Student: The target is a Fulvivirga co-chaperone DjlA N-terminal domain-containing protein: MGLLDIFSSGSEERKSHIKNLISVAMADGHLAEEEWALLTRVAQRLRMSSEEIQNIKNNPADIQFVVPKKYKEKIQQVNDLVALMMVDGDIDQSELELCKKIALKLDLLPRVVNDLVNKAYYRFNDN

The starting binder is an antibody Fv, numbered sequentially along each chain: VH: EVQLVQSGAEVKKPGSSVKVSCKASGGSFSSSYFSWVRQAPGQGLEWMGGINVYYGIANYAQKFQGRVTITADESTSTAYMELSSLRSEDTAVYYCARIEGVPDEEFGLKISWGQGTLVTVSS VL: NFMLTQPHSVSESPGKTVTISCTRSSGSIGGYNVYWYQQRPGSAPTTVIYRSTERLSGVPDRFSGSIDSSSNSASLTISGLKTEDEADYYCQSKEASTGAKVFGGGTKLTVL

Predicted complex (target, then binder):
């Protein structure tokens, strides 16, 4: 029942998303503890093990970039990327630039990318 | 305006614990990162840890790992820092700081500081 | 782990310009955001600079932050010094591998 819903996103799509998250977190070459904690939470939602995450981290060239078919899945991937770069309440400029590059590769228009990243950031505010 | 009000001063014995509160008003509590910083008498600022309220993810300075617990209660809009196994060296003013995004600004930040809480550890 | 080294004290006359340095011992100063905090005697700190160069709302434009890659340092520059600028100033940056926040030792600014 629940596995059919996860299967529709595909194993390669989930691996691609995890690789992108790792790439943002490691923009400076290191993965901070709070970034690992958030990454692990995303992986649990995707039903991926810590071993799979570690394998992707160690072997990124094996993972192809995959664009989700559904717009809502593109939005969720950008939301996760923004959450990762903001996990300590601050934005690192190198992470932001990489996040924007990944969002563009997800076939989102340039002005939509900026608005989407800002909107994801904004939801930490009082509404 | 965002305001942070911390709990009152405390006098503690060595080996006990202290839990300092930081009540926020204004803004969105769940969209905040709270940082805890202390300052021993005549000394500089020292980061202890912080919490991302939205995700419930805390991180700690290695020096305090195992002795500090940082939590947040959304129902009361209050962040907490608990320091256990107190020593005389833990005598300090403890500050909370709140980091939040500014609506309608491209990645603008708003940073607020509490008034500080003096914790004195003595026999 | 790394350290942020600040001068213990600096002084300058009203109306003049002072620069407070913050040197990072390992890793690139430009790789992580630098924050600057002001603490007047008897008061809680306030934040004056975030993201190395950005002033918080309400901070006078005579305060500015900068980065120098060649000396691996950040600087807080205060022009048009006023007596009310007399305070302790702290820089802060982040440890790459742990995400830990690290403060400099602080600089006492005296306005003579």
């Amino acid at each position: 029942m629940g596995l059919l819903d996860i299967f529709s996103s595909g194993s390669e799509e989930r691996k691609s998303h995890i690789k992108n998250l790792i790439s943002v977190a490691m923009a400076d070459g290191h993965l901070a503890e709070e970034e690992w904690a958030l990454l692990t939470r995303v992986a649990q939602r995707l039903r991926m093990s810590s071993e799979e995450i570690q394998n992707i981290k160690n072997n990124p060239a094996d993972i192809q970039f995959v664009v989700p078919k559904k717009y809502k899945e593109k939005i969720q991937q950008v939301n996760d990327l923004v959450a990762l770069m903001m996990v300590d309440g601050d934005i690192d400029q190198s992470e932001l630039e990489l996040c924007k590059k990944i969002a563009l590769k997800l076939d989102l228009l340039p002005r939509v990318v900026n608005d989407l990243v800002n909107k994801a950031y904004y939801r930490f505010n009082d509404n | 305006e965002v305001q942070l009000v911390q709990s009152g001063a405390e006098v503690k014995k060595p080996g006990s614990s202290v839990k300092v509160s930081c009540k926020a008003s204004g803004g969105s509590f769940s969209s905040s990162y709270f940082s805890w910083v202390r300052q021993a008498p005549g000394q500089g600022l020292e980061w202890m840890g912080g919490i991302n309220v939205y995700y419930g993810i805390a991180n700690y300075a290695q020096k305090f790992q195992g002795r500090v617990t940082i939590t947040a209660d959304e129902s009361t809009s209050t962040a907490y820092m608990e320091l256990s196994s107190l020593r005389s060296e833990d005598t300090a003013v403890y500050y909370c700081a709140r980091i939040e995004g500014v609506p309608d600004e491209e990645f603008g930040l708003k940073i607020s500081w509490g008034q500080g809480t003096l914790v004195t550890v003595s026999s | 782990n790394f350290m942020l080294t600040q001068p213990h004290s600096v002084s300058e006359s009203p109306g003049k310009t002072v620069t407070i340095s913050c040197t990072r011992s390992s890793g690139s100063i430009g790789g992580y955001n630098v924050y600057w905090y002001q603490q007047r005697p008897g008061s809680a700190p306030t934040t004056v600079i975030y993201r190395s160069t950005e002033r918080l709302s309400g901070v006078p434009d005579r305060f500015s932050g900068s980065i120098d890659s060649s000396s691996n340092s950040a600087s807080l520059t205060i022009s048009g010094l006023k007596t009310e600028d007399e305070a302790d100033y702290y820089c802060q940056s982040k440890e790459a591998s742990t995400g830990a926040k690290v403060f400099g030792g602080g600089t006492k600014l005296t306005v003579l």

Where do they meet?

Tutor: The light chain faces the target's acidic loop residues Asp28, Asp88 and Asp90. The heavy chain covers the target's helix around Leu38, the loop around Gly89, and the stretch from Val117 to Asn125. All structures and binding effects here are computed rather than measured.

Student: Does heavy V102F + light Y32T hurt binding?

Tutor: Yes, it is predicted to. Heavy Val102 only grazes target Tyr121, while light Tyr32 packs against and hydrogen-bonds to target Asp28. Threonine may be too short for that, but the mutant has no reliable pose, and either substitution could be responsible.

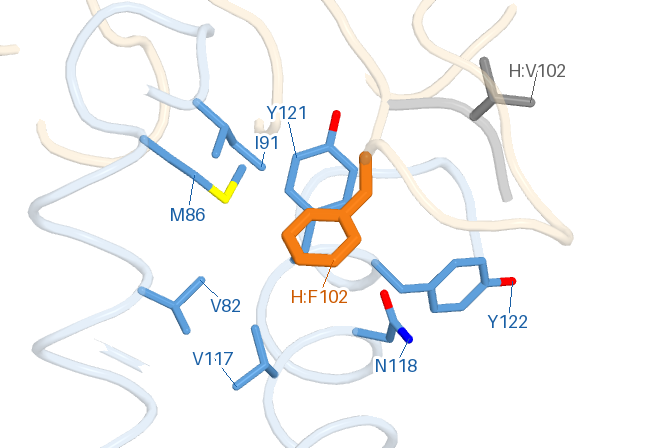
Heavy V102F overlaid on the template's pose near target Tyr121 and Tyr122, with the old side chain gray, the new orange and the target blue. The close-ups each come from a single predicted structure, whose polar contacts are dashed; the text follows the consensus of the predictions, so the two can differ.

Student: Weaker or stronger with heavy Y55F+P103H?

Tutor: Weaker, by prediction. In the template, heavy Tyr55 rests against target Leu38, Ala83 and Phe124, and heavy Pro103 against target Tyr122. Replacing proline might loosen its loop, though the mutant's placement is too uncertain to tell.

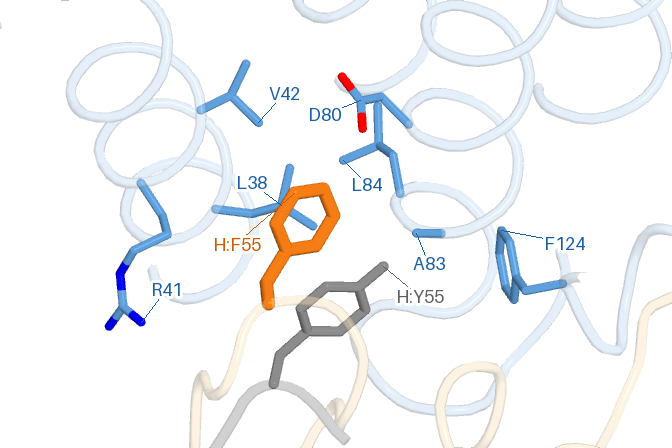
Heavy Y55F with target Leu38, Arg41, Ala83 and Phe124.

Student: What happens to affinity with heavy Y33H+D104T?

Tutor: Predicted affinity falls. Heavy Tyr33 lies against target Asp88 and Gly89, whereas heavy Asp104 just brushes target Tyr122. A smaller ring may cover the target loop less well, but no dependable structure confirms this.

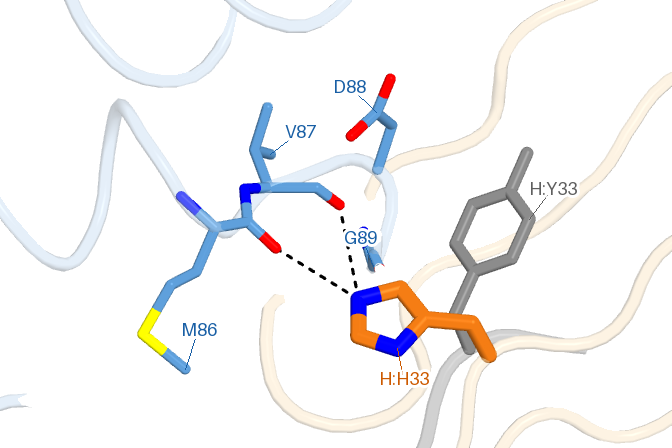
Heavy Y33H with target Met86 through Gly89.

Student: Does heavy P103W + light S97F hurt binding?

Tutor: Yes, modelled binding suffers. The mutant replaces the proline lying against target Tyr122 and a serine that skims target His30 through Glu33. Two bulky rings may be hard to accommodate, though their contacts are unresolved.

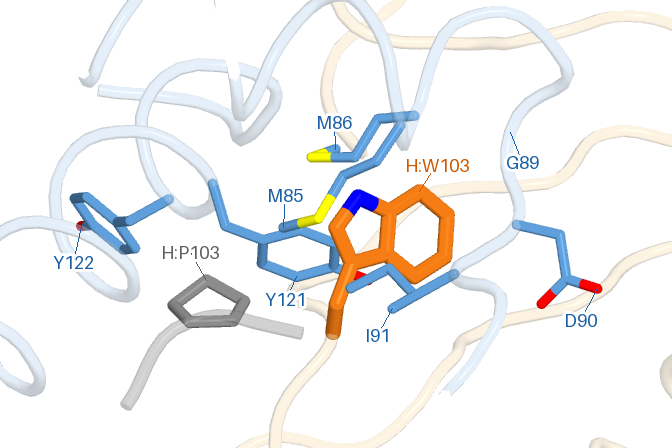
Heavy P103W overlaid on the template's pose near target Ile91, Tyr121 and Tyr122.

Student: Weaker or stronger with light Y32D?

Tutor: Weaker, the prediction says. The tyrosine that hydrogen-bonds to target Asp28 becomes an acid itself. Repulsion is a reasonable inference, although no trustworthy pose emerges.

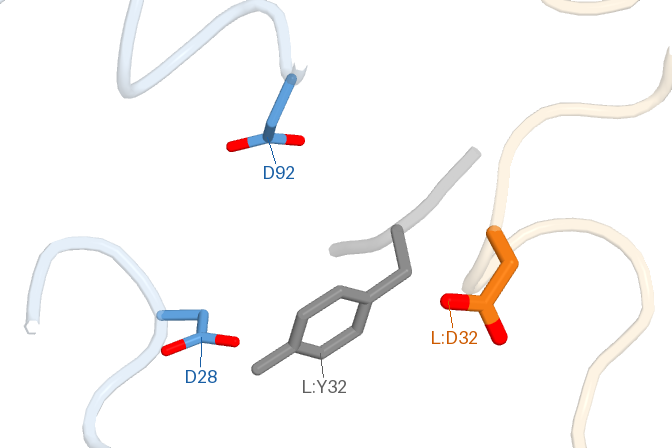
Light Y32D with target Asp28 and Asp92.

Student: How does affinity respond to heavy Y33N+Y54D?

Tutor: It is expected to fall. Two packing rings disappear, heavy Tyr33 from target Asp88 and Gly89, and heavy Tyr54 from target Phe124. Small polar replacements probably cover less surface, but the mutant cannot be placed with confidence.

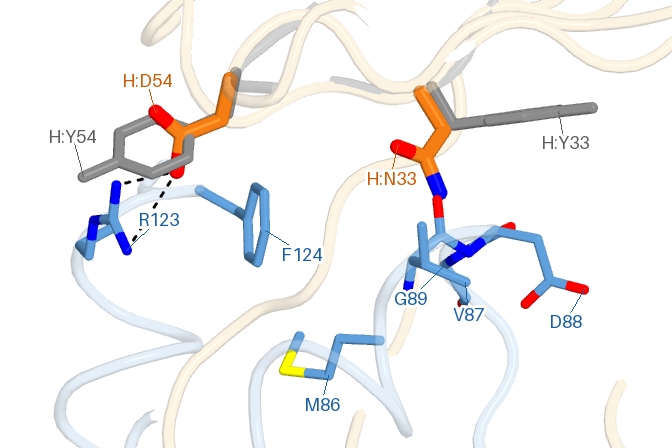
Heavy Y33N+Y54D with target Asp88, Gly89, Arg123 and Phe124.

Student: Does heavy V102D hurt binding?

Tutor: No, it helps predicted binding greatly, and this mutant replaces the starting design as the template. Where valine hardly reaches target Tyr121, heavy Asp102 makes a backbone hydrogen bond with target Tyr122. Heavy Tyr54 gains packing and a hydrogen bond with target Arg123, and heavy Leu109 settles against target Tyr121.

Some packing is lost: heavy Tyr55, heavy Ile99 and light Ala96 leave target Phe124, Gly89 and His30, respectively. With no new salt bridge, the benefit may come from reseating the loops.

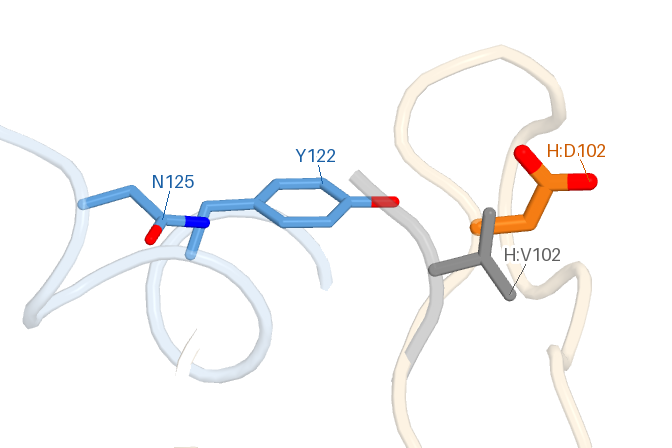
Heavy V102D with target Tyr122 and Asn125.

Student: Weaker or stronger with light Y32H?

Tutor: Stronger in the prediction, so it joins the template. With heavy Asp102 present, light Tyr32 scarcely meets target Asp28, whereas histidine packs against it and forms a hydrogen bond. The compact polar ring may suit that spacing better. Light Ala96 also regains target His30, while heavy Tyr54 leaves target Phe124.

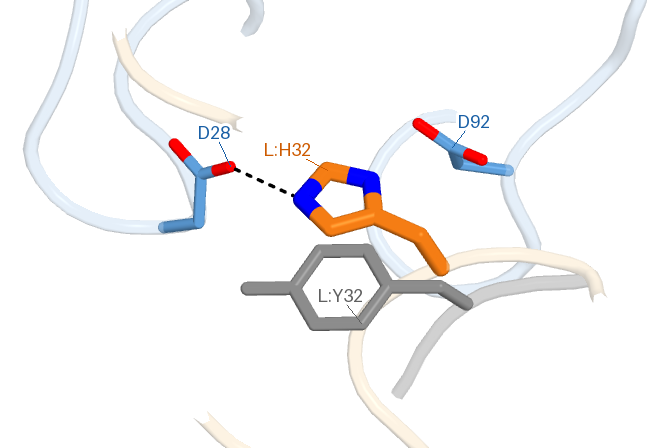
Light Y32H with target Asp28 and Asp92.

Student: What happens to affinity with light N33Y?

Tutor: Computed affinity falls. Light Asn33 hydrogen-bonds to target Asp90 and the Ile91 backbone. Tyrosine instead reaches target Asp92 and the Gln93 backbone, and light Tyr35 stops packing against target Asp90. The new contacts apparently do not repay those losses.

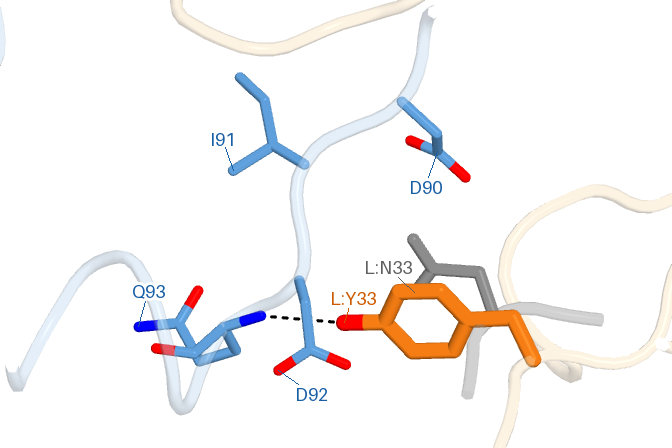
Light N33Y with target Asp90 through Gln93.

Student: Does light N33D hurt binding?

Tutor: Yes, predicted binding drops sharply. Aspartate keeps asparagine's size but lacks its hydrogen-bond donor. The bonds to target Asp90 and Ile91 give way to a negative charge close to target Asp90 and Asp92, which probably repel it.

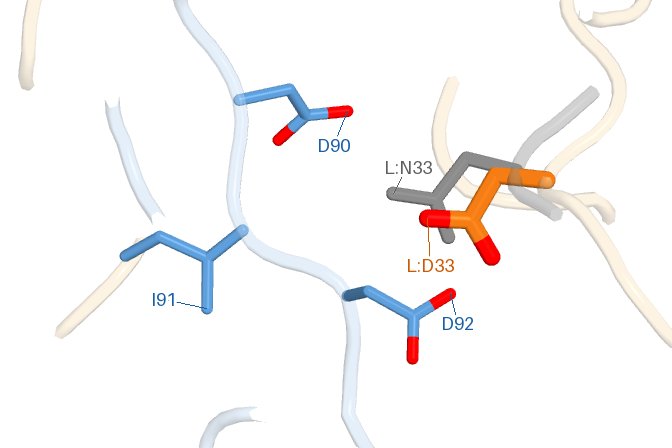
Light N33D with target Asp90, Ile91 and Asp92.

Student: Weaker or stronger with heavy Y54F+G101A?

Tutor: Weaker, as modelled. Heavy Tyr54 leans on target Arg123, but phenylalanine finds no stable contact. Heavy Ala101 packs against target Tyr121 and Tyr122, which glycine only brushes. Losing the hydroxyl or glycine's flexibility could outweigh that added packing.

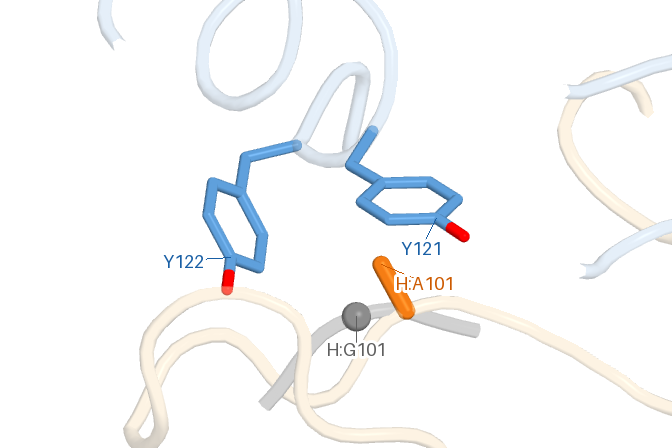
Heavy G101A with target Tyr121 and Tyr122.

Student: What does light K94A+A96N do to affinity?

Tutor: Predicted affinity falls steeply. In the template, light Lys94 forms salt bridges with target Asp88 and Asp92, and light Ala96 sits against target His30. Removing the positive charge is a plausible cause, but there is no reliable pose, and asparagine may contribute.

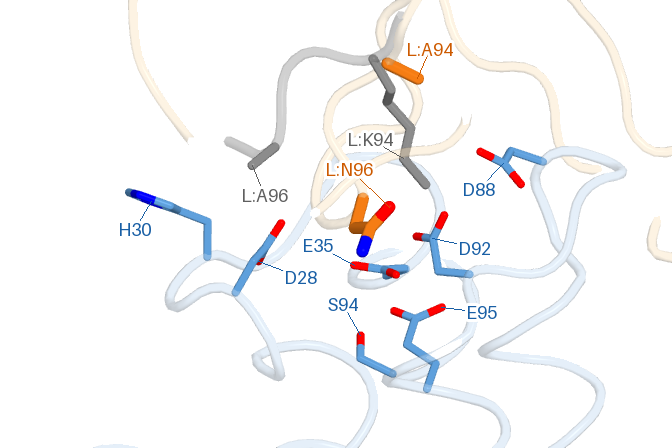
Light K94A+A96N overlaid on the template's pose near target His30, Asp88 and Asp92.

Student: Does heavy Y55F + light H32Y hurt binding?

Tutor: Yes, it is expected to. Heavy Phe55 keeps the backbone hydrogen bond to target Arg41 and the packing with Ala83, and adds Leu38. Light Tyr32 engages target Asp28 as histidine does, and heavy Ile99 regains target Gly89. These contacts do not explain the decline, though the mutant does undo the favorable light Y32H.

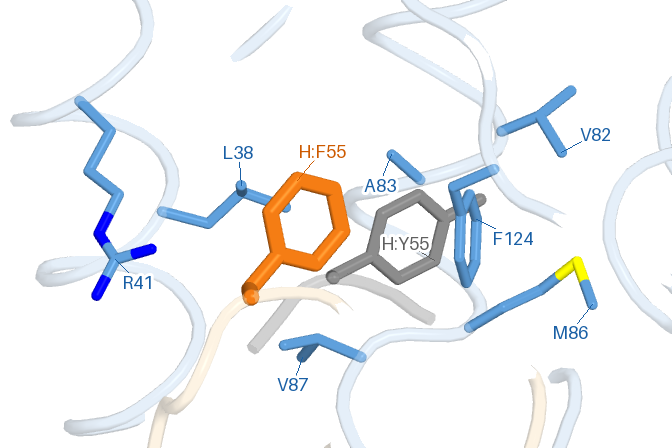
Heavy Y55F with target Leu38, Arg41 and Ala83.

Student: Weaker or stronger with light K94H?

Tutor: Much weaker, by prediction. Lysine's salt bridges to target Asp88 and Asp92 are exchanged for a hydrogen bond to target Asp28, and light Tyr35 loses its packing against target Asp90. Shorter and mostly neutral, histidine seems a poor match for this cluster of acids.

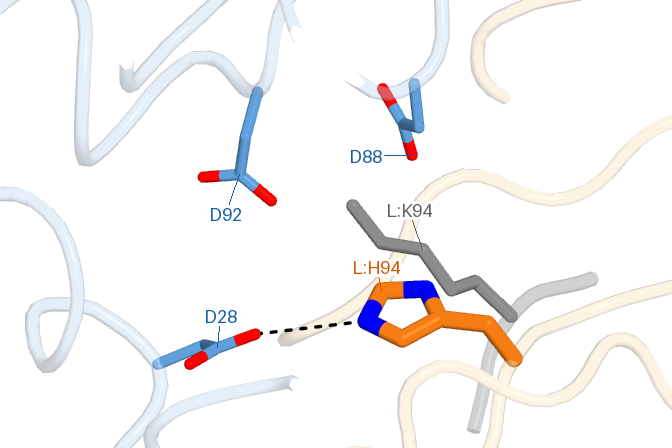
Light K94H with target Asp28, Asp88 and Asp92.

Student: What happens to affinity with heavy S28N+Y33W?

Tutor: Predicted affinity rises greatly, and the mutant becomes the template. Heavy Trp33 retains tyrosine's packing against target Asp88 and Gly89, reaches Tyr121, and hydrogen-bonds to the backbone of Met86 and Val87. Its broad indole offers both surface and an NH donor. Heavy Asn28 trades serine's contact with target Phe124 for a hydrogen bond to the Arg123 backbone.

Light Asn33 also gains packing with target Asp90, while heavy Asn52 loses its packing with target Val87. Neither substitution appears alone, so the credit belongs to the pair.

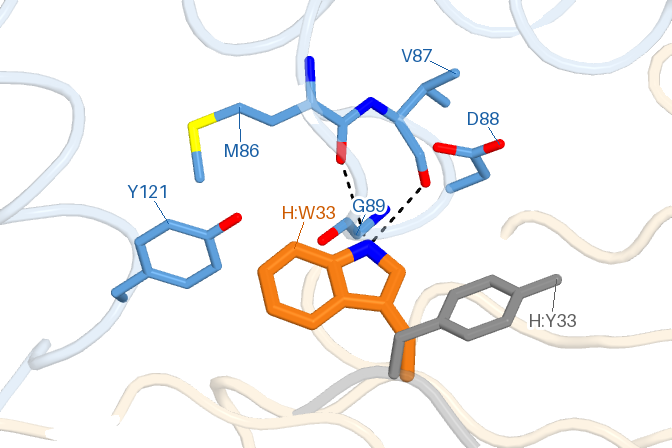
Heavy Y33W with target Met86 through Gly89 and Tyr121.

Student: Which design is best overall?

Tutor: Heavy S28N+Y33W+V102D with light Y32H, which has a confidently modelled interface and is predicted to bind far better than the start: VH: EVQLVQSGAEVKKPGSSVKVSCKASGGNFSSSWFSWVRQAPGQGLEWMGGINVYYGIANYAQKFQGRVTITADESTSTAYMELSSLRSEDTAVYYCARIEGDPDEEFGLKISWGQGTLVTVSS VL: NFMLTQPHSVSESPGKTVTISCTRSSGSIGGHNVYWYQQRPGSAPTTVIYRSTERLSGVPDRFSGSIDSSSNSASLTISGLKTEDEADYYCQSKEASTGAKVFGGGTKLTVL

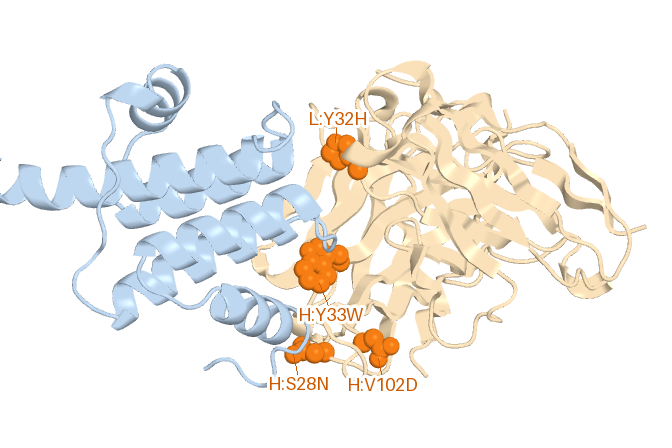
The final complex, with the target pale blue, the binder pale orange and the substituted side chains as orange spheres.

Student: What does this target want from a binder?

Tutor: At its acidic loops, the predictions favor positive charges and compact hydrogen-bond donors. Light Lys94 and Lys101 pair with target Asp88, light Arg51, Asn33 and Tyr35 surround target Asp90, and light His32 meets target Asp28.

On the heavy chain, they favor Asp102, with its backbone bond to target Tyr122, and the large ring of Trp33 together with the amide of Asn28, both bonding to target backbone. Aromatic and aliphatic side chains supply packing: heavy Tyr55 and Ile57 at target Leu38, heavy Tyr54 at target Arg123, and heavy Pro103, Phe107 and Leu109 along target Val117 to Tyr122.

The predictions disfavor acids at light 32 and 33, a bulky ring at light 33, and replacing light Lys94. More tentatively, since the evidence comes from paired substitutions, they also disfavor shrinking heavy 33 or replacing heavy Tyr54, Tyr55 or Pro103.